User: The target is a Dabb family protein from Bacteroidota: MPSEQLPATKKSTDMKEPFVHAVYFWLKEPENLEARKKFEASIKAFIQQSAYVRSSHIGTPAPTSRPVIDSSYSYSLVVTFDSKEDQDKYQEEPVHLKFIEECKELWEKVVVYDSIVLGNEK

The starting antibody Fv, numbered sequentially along each chain, is: VH: QVQLQQSGAEVKKPGESLKISCKGSGYSFSYSWLGWVRQMPGKGLEWMGIIYPALGKARYSPSFQGQVTISADKSISTAYMQWSSLKASDTAMYYCAREHLPPSSTGGYSYFHALDIWGQGTMVTVSS VL: DIQMTQSPSTLSASVGDRVTITCRASQSIRSHLAWYQQKPGKAPKLLIYQASSLESGVPSRFSGSESGTEFTLTISSLQPDDFATYYCQQSYSSPYTFGQGTKLEIK

Structure prediction before any mutation:
Amino acid sequence: MPSEQLPATKKSTDMKEPFVHAVYFWLKEPENLEARKKFEASIKAFIQQSAYVRSSHIGTPAPTSRPVIDSSYSYSLVVTFDSKEDQDKYQEEPVHLKFIEECKELWEKVVVYDSIVLGNEK
Amino acid sequence: QVQLQQSGAEVKKPGESLKISCKGSGYSFSYSWLGWVRQMPGKGLEWMGIIYPALGKARYSPSFQGQVTISADKSISTAYMQWSSLKASDTAMYYCAREHLPPSSTGGYSYFHALDIWGQGTMVTVSS
Amino acid sequence: DIQMTQSPSTLSASVGDRVTITCRASQSIRSHLAWYQQKPGKAPKLLIYQASSLESGVPSRFSGSESGTEFTLTISSLQPDDFATYYCQQSYSSPYTFGQGTKLEIK
Repeated sequence: MPSEQLPATKKSTDMKEPFVHAVYFWLKEPENLEARKKFEASIKAFIQQSAYVRSSHIGTPAPTSRPVIDSSYSYSLVVTFDSKEDQDKYQEEPVHLKFIEECKELWEKVVVYDSIVLGNEK
Repeated sequence: QVQLQQSGAEVKKPGESLKISCKGSGYSFSYSWLGWVRQMPGKGLEWMGIIYPALGKARYSPSFQGQVTISADKSISTAYMQWSSLKASDTAMYYCAREHLPPSSTGGYSYFHALDIWGQGTMVTVSS
Repeated sequence: DIQMTQSPSTLSASVGDRVTITCRASQSIRSHLAWYQQKPGKAPKLLIYQASSLESGVPSRFSGSESGTEFTLTISSLQPDDFATYYCQQSYSSPYTFGQGTKLEIK
């Protein structure tokens, strides 16, 4: 019987980064095109310039309609980090602070979900 | 406990400069917006402006734009209001106050500029 | 700029009375309204945020409501400690303007 080998290379469907930062934004005036353009320009510039973001997804509610789907938000941001420490540094980045300063008056509500991959809790 | 401690009362003459301070403790000073409110003797409250200390960026009410300078030194958790040349009409009580960021009833946080913690005020008297 | 008009300017009432103070916005501000209490020589104190949410430590006899652009602060049974000046403030759009105030006096 061969000796137990190291685990095979993990399938490619898993995220590589252990830390996920998911944010959902509700705008005060979700139908205001000028507000939406300002928000989109600001968040794209911020994420593009961040030194710590590894992967990103900026989106709007998908066209899905099951009762368990909450599609009431205006925008979603999902970003990944190598660690909680990198997320903490991301929070202090000048580009992040600028994004908050530019867009805070546009927001009605913000919800944040931070998560760590199972088995890598700090 | 969360506190805002303002500098003491000032008695000045027209044309003099002045810088008053507001020191925050017990909370994250750099990442909380801080507002300034004027109250002239016997009058109501007037919103003057707000600062985000982490960025050092201030926004002003149009009525006060160019009249005062709002600034912050986040290394010592202190915000300032400055006049380069005081006028008799600057006689008032000046408050600093922290933005309230309460949980939303539907989850997350509601973003608005209500002021939950106030300094004790700095009385500025400018007399000829 | 959004104007906030309070009424009445002065209100006389007795301990135990139910009182209401009204604040009207010049345009829709949704629920972005706060109420403050100020006693002579003291800093203002936040009572109500987001039109109807009671700030921690504020007695339950205080309540806020809204209808369109009209906002109401109610004190259900007036106590001696409640004689003060009351201000509303909108936080929907900068500048975040205050109402002119309502002075609540003992009758």

Expert: All structures and outcomes here are computed predictions, unverified by measurement.

User: Round one swaps heavy leucine 55 to lysine and arginine 59 to lysine, in CDR-H2. Leu55 rests against target Leu97 and Glu101; Arg59 forms salt bridges with Glu101 and Glu105. True or false: binding changes very little.

Expert: False; predicted binding deteriorates, with no reliable pose. Lysine may replace neither leucine's nonpolar surface nor arginine's broad hydrogen-bonding head.

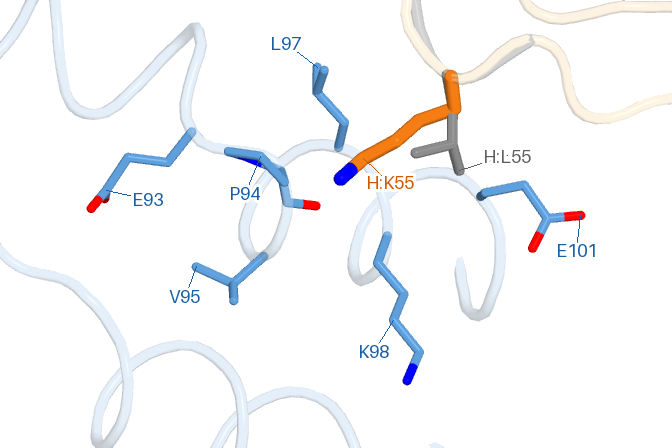
Heavy leucine 55 to lysine, overlaid on the earlier pose near target Leu97 and Glu101 (old side chain gray, new orange, target blue). In every panel, a dashed line is a polar contact in that particular model; only those that persist from model to model count as bonds in the text.

User: Light glutamine 50 and tyrosine 96 graze target Glu108 and Glu105, respectively. How's binding affected by swapping glutamine 50 to lysine and tyrosine 96 to threonine?

Expert: Negatively, in the prediction. The antibody's placement becomes uncertain, which such marginal contacts don't explain.

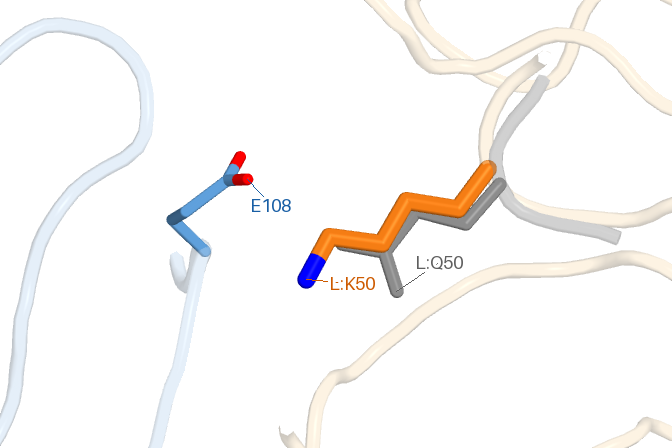
Light glutamine 50 to lysine, beside target Glu108.

User: Heavy Tyr31 leans on target Leu97, His113 on Lys104, and Pro102 makes no lasting contact. Would heavy tyrosine 31 to serine, proline 102 to leucine and histidine 113 to serine compromise the hold?

Expert: Yes, likely compromising it, and no dependable pose emerges. Serines offer less packing surface, and losing proline may loosen CDR-H3.

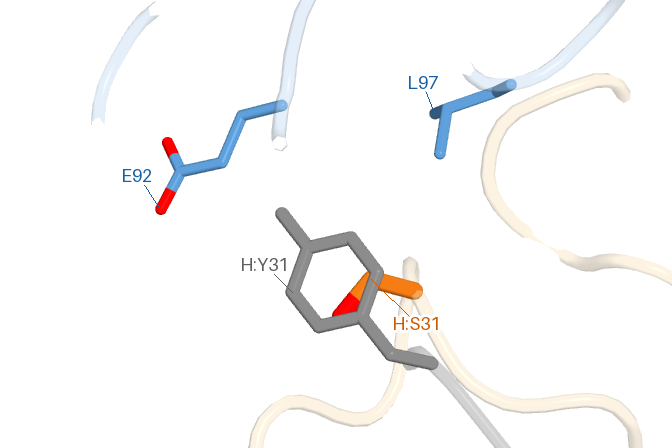
Heavy tyrosine 31 to serine, near target Glu92 and Leu97.

User: Heavy Trp33, in CDR-H1, presses on target Glu101 and Lys104; light Ser91 brushes Lys28. Predict the consequence of heavy tryptophan 33 to phenylalanine with light serine 91 to valine.

Expert: Probably much stronger engagement, so this becomes the current lead. Phe33 keeps both contacts and adds target Ile100, while Val91 still only brushes Lys28. Heavy Tyr52 gains Glu101, though Arg59 loses its bridge to Glu105. The smaller ring may fit this helix better, but neither swap is tested alone.

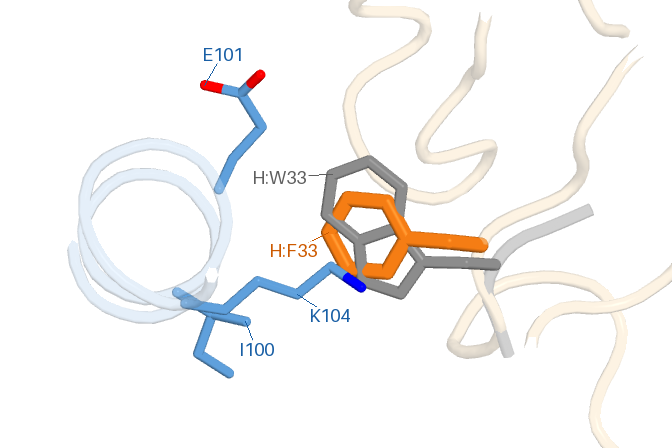
Heavy tryptophan 33 to phenylalanine, with target Ile100, Glu101 and Lys104.

User: In CDR-L3, Tyr92 packs and hydrogen-bonds with target Lys28 and Glu29, while Tyr96 skims Glu105. I'm thinking about light tyrosine 92 to serine and tyrosine 96 to phenylalanine. Worth it?

Expert: Probably not; binding is predicted to fall. Ser92 retains only the backbone hydrogen bond to Lys28. Phe96 settles against Glu105, and light Gln50 and Val91 gain hydrogen bonds. These mixed changes don't single out a cause.

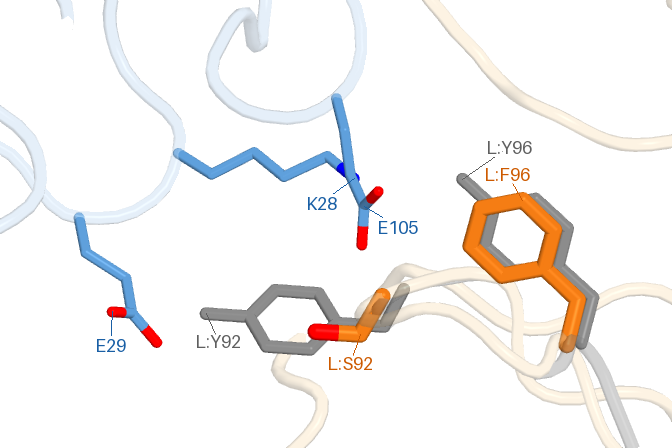
Light tyrosine 92 to serine and tyrosine 96 to phenylalanine, with target Lys28, Glu29 and Glu105.

User: Take those two swaps plus light arginine 30 to lysine, in CDR-L1. Arg30 bonds to target Lys28's backbone and pairs with Glu108. True or false: against the current lead, binding barely changes.

Expert: False; modelled binding deteriorates. Lys30 keeps the hydrogen bond but drops the salt bridge, and Ser92 again gives up Glu29. Those losses may contribute in this combination.

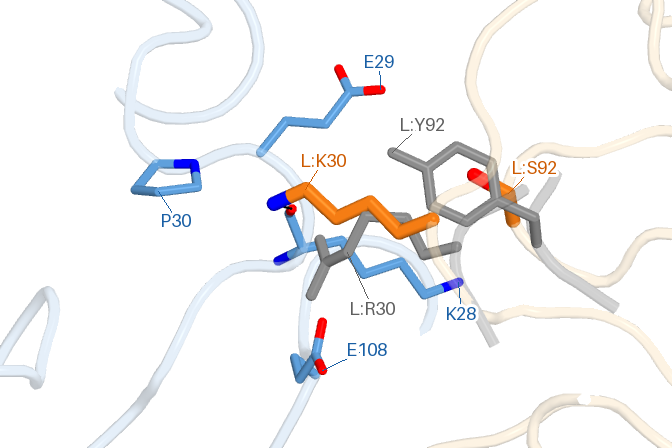
Light tyrosine 92 to serine and arginine 30 to lysine, near target Lys28, Glu29 and Glu108.

User: In heavy CDR-H3, Glu99 pairs with target Lys104, and Gly108 grazes Val110 and Val111. How's binding affected by heavy glutamate 99 to lysine and glycine 108 to lysine, plus light tyrosine 92 to phenylalanine beside target Lys28 and Glu29?

Expert: Very negatively, the prediction says, with no trustworthy pose. Reversing the charge facing Lys104 plausibly turns attraction into repulsion, though the other swaps could contribute.

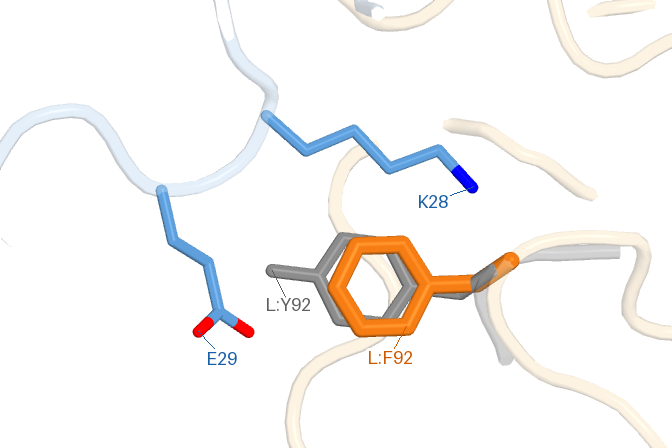
Light tyrosine 92 to phenylalanine, overlaid on the earlier pose by target Lys28 and Glu29.

User: Heavy Ala54 touches target Leu97, and Ser110 skims Glu108 and Lys109. Would heavy alanine 54 to serine and serine 110 to glutamate, again with light tyrosine 92 to phenylalanine, compromise the hold?

Expert: Yes, likely severely; the pose is unresolved. Ser54 brings polarity to a nonpolar contact, and Glu110 might repel target Glu108.

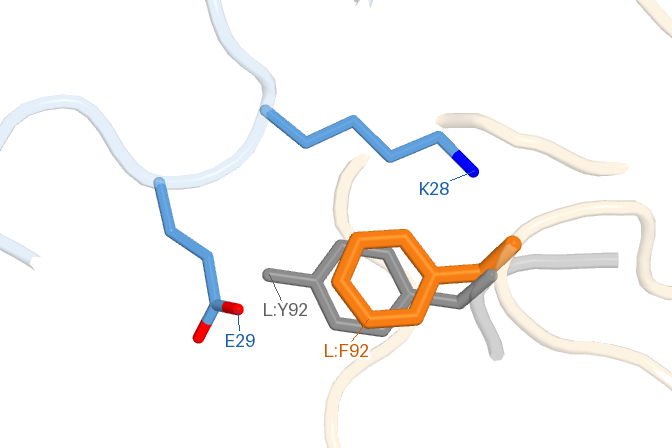
Light tyrosine 92 to phenylalanine, near target Lys28 and Glu29.

User: Heavy Gly56 has no persistent contact. Predict the consequence of heavy glycine 56 to serine with light tyrosine 92 to serine, at the Lys28 and Glu29 loop of the target.

Expert: Probably much weaker engagement, without a settled pose. Earlier Ser92 variants keep theirs, so suspicion falls on position 56, where CDR-H2 may need glycine's backbone freedom.

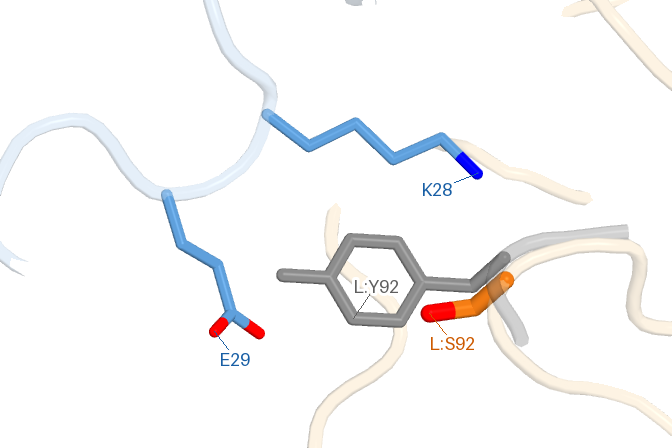
Light tyrosine 92 to serine, near target Lys28 and Glu29.

User: Heavy Lys57 lies against target Glu101. Heavy Tyr111 packs against Lys104, Trp107 and Val110 and bonds backbone to backbone with Glu108. Are lysine 57 to glutamate and tyrosine 111 to phenylalanine worth it?

Expert: Probably not; binding is predicted to fall sharply. Phe111 preserves those contacts. Glu57 gains a salt bridge to target Lys98 but sits near Glu101, so repulsion is the likelier culprit.

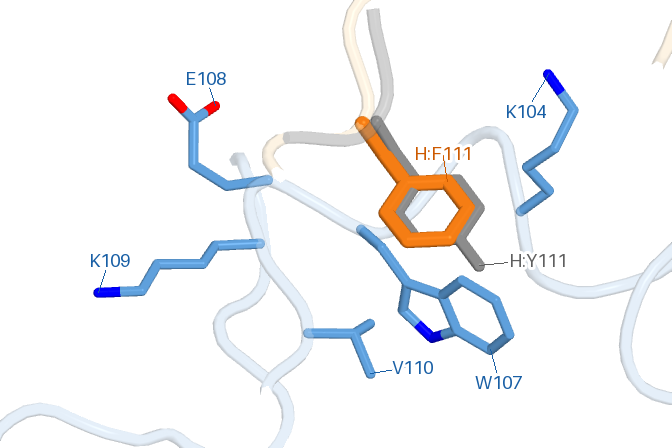
Heavy tyrosine 111 to phenylalanine, with target Lys104, Trp107, Glu108 and Val110.

User: Heavy Leu55 now covers target Leu97, Lys98 and Glu101, and Tyr111 keeps its contacts. True or false: heavy leucine 55 to histidine with tyrosine 111 to leucine changes binding very little.

Expert: False; computed binding deteriorates greatly, leaving no convincing pose. Histidine may be too polar for Leu97, and leucine lacks tyrosine's flat packing face.

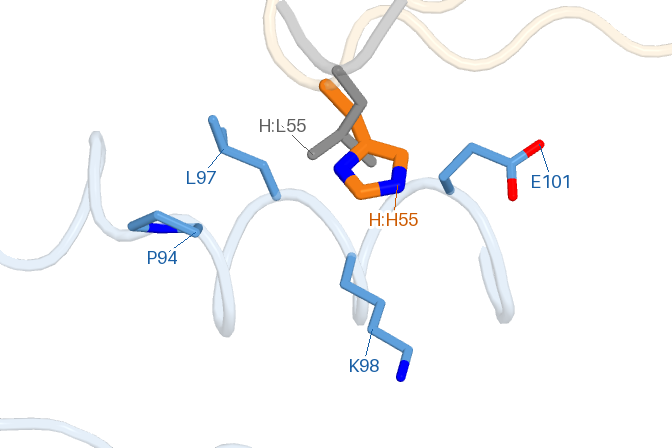
Heavy leucine 55 to histidine, near target Leu97, Lys98 and Glu101.

User: Heavy Arg59 pairs with target Glu101 but sits near positively charged Lys38; His113 contacts Lys104. How's binding affected by heavy arginine 59 to histidine and histidine 113 to tryptophan?

Expert: Very negatively, as modelled, and the placement is uncertain. Short, mostly neutral histidine probably cannot sustain the salt bridge, while tryptophan may crowd the interface.

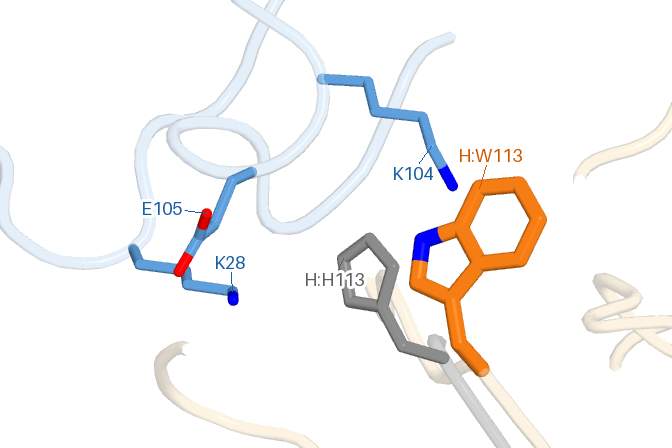
Heavy histidine 113 to tryptophan, overlaid on the earlier pose near target Lys28, Lys104 and Glu105.

User: Heavy Phe112 has no steady contact; light Arg30 and Tyr92 still engage target Lys28, Glu29 and Glu108. Would heavy phenylalanine 112 to threonine, with light arginine 30 to lysine and tyrosine 92 to serine, compromise the hold?

Expert: Unlikely; the hold would probably tighten greatly, making this the current lead. Lys30 switches to a salt bridge with target Glu31, and Ser92 keeps its backbone bond to Lys28. Thr112 makes no lasting contact, but neighboring Tyr111 adds packing with Glu108 and Lys109, and heavy Glu99 with Lys104. Light His32 and Ser94 lose hydrogen bonds.

Round six has the same Lys30 and Ser92, so the difference lies in adding Thr112, retaining light Tyr96, or both. Thr112 may let CDR-H3 settle closer.

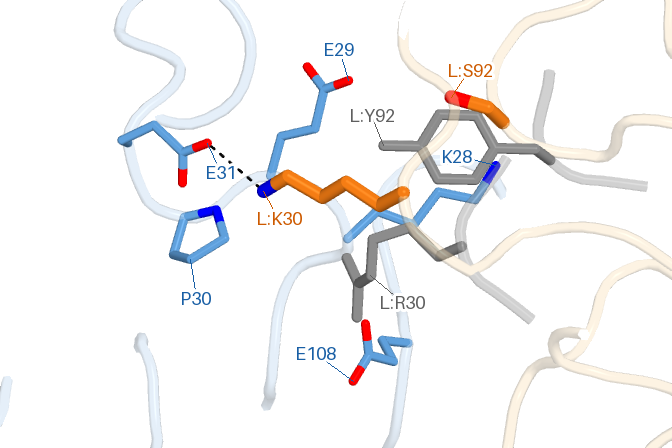
Light tyrosine 92 to serine and arginine 30 to lysine, near target Lys28, Glu29, Glu31 and Glu108.

User: Heavy Phe33 contacts target Ile100, Glu101 and Lys104; Glu99 pairs with Lys104. Predict the consequence of heavy phenylalanine 33 to leucine and glutamate 99 to threonine.

Expert: Probably far weaker engagement, with no reliable pose. Lys104 would lose both an aromatic neighbor and a charge partner.

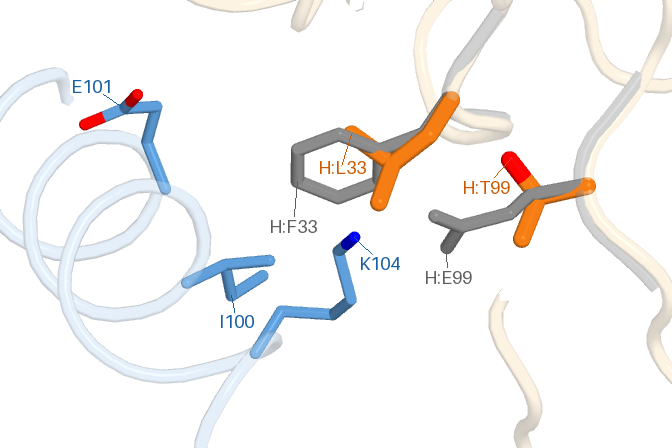
Heavy phenylalanine 33 to leucine and glutamate 99 to threonine, overlaid on the earlier pose by target Ile100, Glu101 and Lys104.

User: Heavy Thr106 hydrogen-bonds to target Lys109, Leu55 covers Leu97, and Tyr111 spans Lys104 and Trp107 through Val110. What about heavy leucine 55 to threonine, threonine 106 to isoleucine and tyrosine 111 to glutamate? Worth it?

Expert: Probably not; a steep fall in binding is predicted, and the pose is unclear. Removing a hydroxyl and two substantial packing surfaces could explain it.

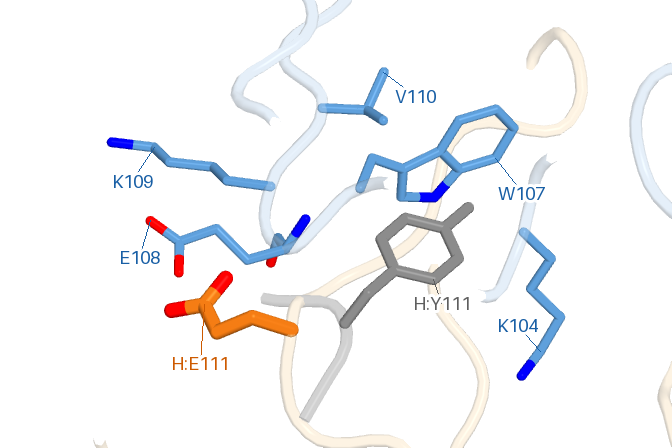
Heavy tyrosine 111 to glutamate, near target Lys104, Trp107 and Val110.

User: Heavy Arg59 pairs with target Glu101, and Gly107's backbone bonds to Lys109. True or false: heavy arginine 59 to lysine with glycine 107 to glutamate changes binding very little.

Expert: False; expected binding deteriorates badly, with no dependable pose. Glutamate may distort the loop, and lysine may grip Glu101 less well.

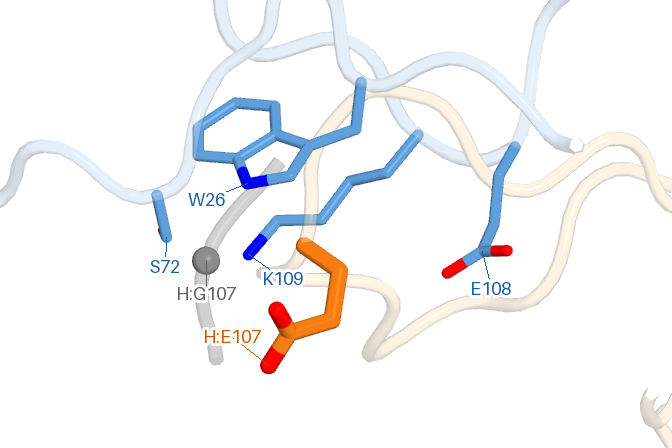
Heavy glycine 107 to glutamate, overlaid on the earlier pose near target Glu108 and Lys109.

User: Which design is best overall, and what does this target want?

Expert: Round thirteen's design has a confidently modelled interface and is predicted to bind far better than the start. It carries heavy Phe33 and Thr112 with light Lys30, Val91 and Ser92: VH: QVQLQQSGAEVKKPGESLKISCKGSGYSFSYSFLGWVRQMPGKGLEWMGIIYPALGKARYSPSFQGQVTISADKSISTAYMQWSSLKASDTAMYYCAREHLPPSSTGGYSYTHALDIWGQGTMVTVSS VL: DIQMTQSPSTLSASVGDRVTITCRASQSIKSHLAWYQQKPGKAPKLLIYQASSLESGVPSRFSGSESGTEFTLTISSLQPDDFATYYCQQVSSSPYTFGQGTKLEIK

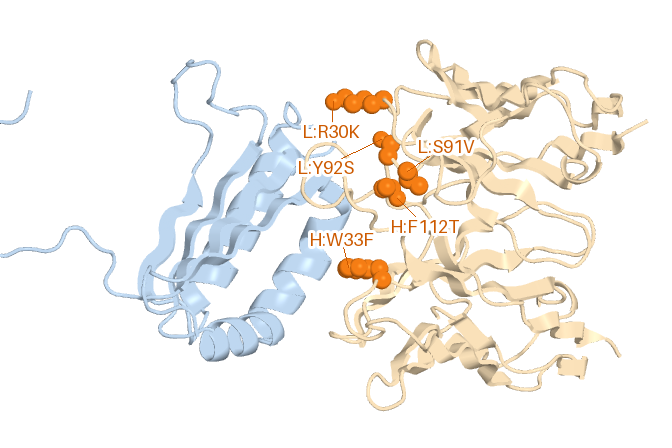
The final complex, target pale blue and binder pale orange, with changed side chains as orange spheres.

Because swaps come in groups, individual preferences remain inferences. Along the target helix from Leu97 to Lys104, the predictions favor aromatic or nonpolar side chains at heavy 31, 33, 52, 54 and 55. They also favor matched charges: heavy Lys57 and Arg59 by Glu101, and heavy Glu99 by Lys104.

The target strand around Lys109 suits backbone hydrogen bonds from heavy Thr106, Gly107, Tyr109 and Tyr111, with an aromatic ring at 111 and the modestly sized His113 nearby. At the target's Lys28 to Glu31 loop, light Lys30 supplies a salt bridge, while Val91, Ser92 and Tyr96 hydrogen-bond to Lys28. Lys30 and Ser92 are favored only alongside heavy Thr112 and light Tyr96.

The predictions argue against reversing charges at heavy 57 or 99, making heavy 55 polar, and replacing heavy Arg59 or the loop glycines at heavy 56, 107 and 108.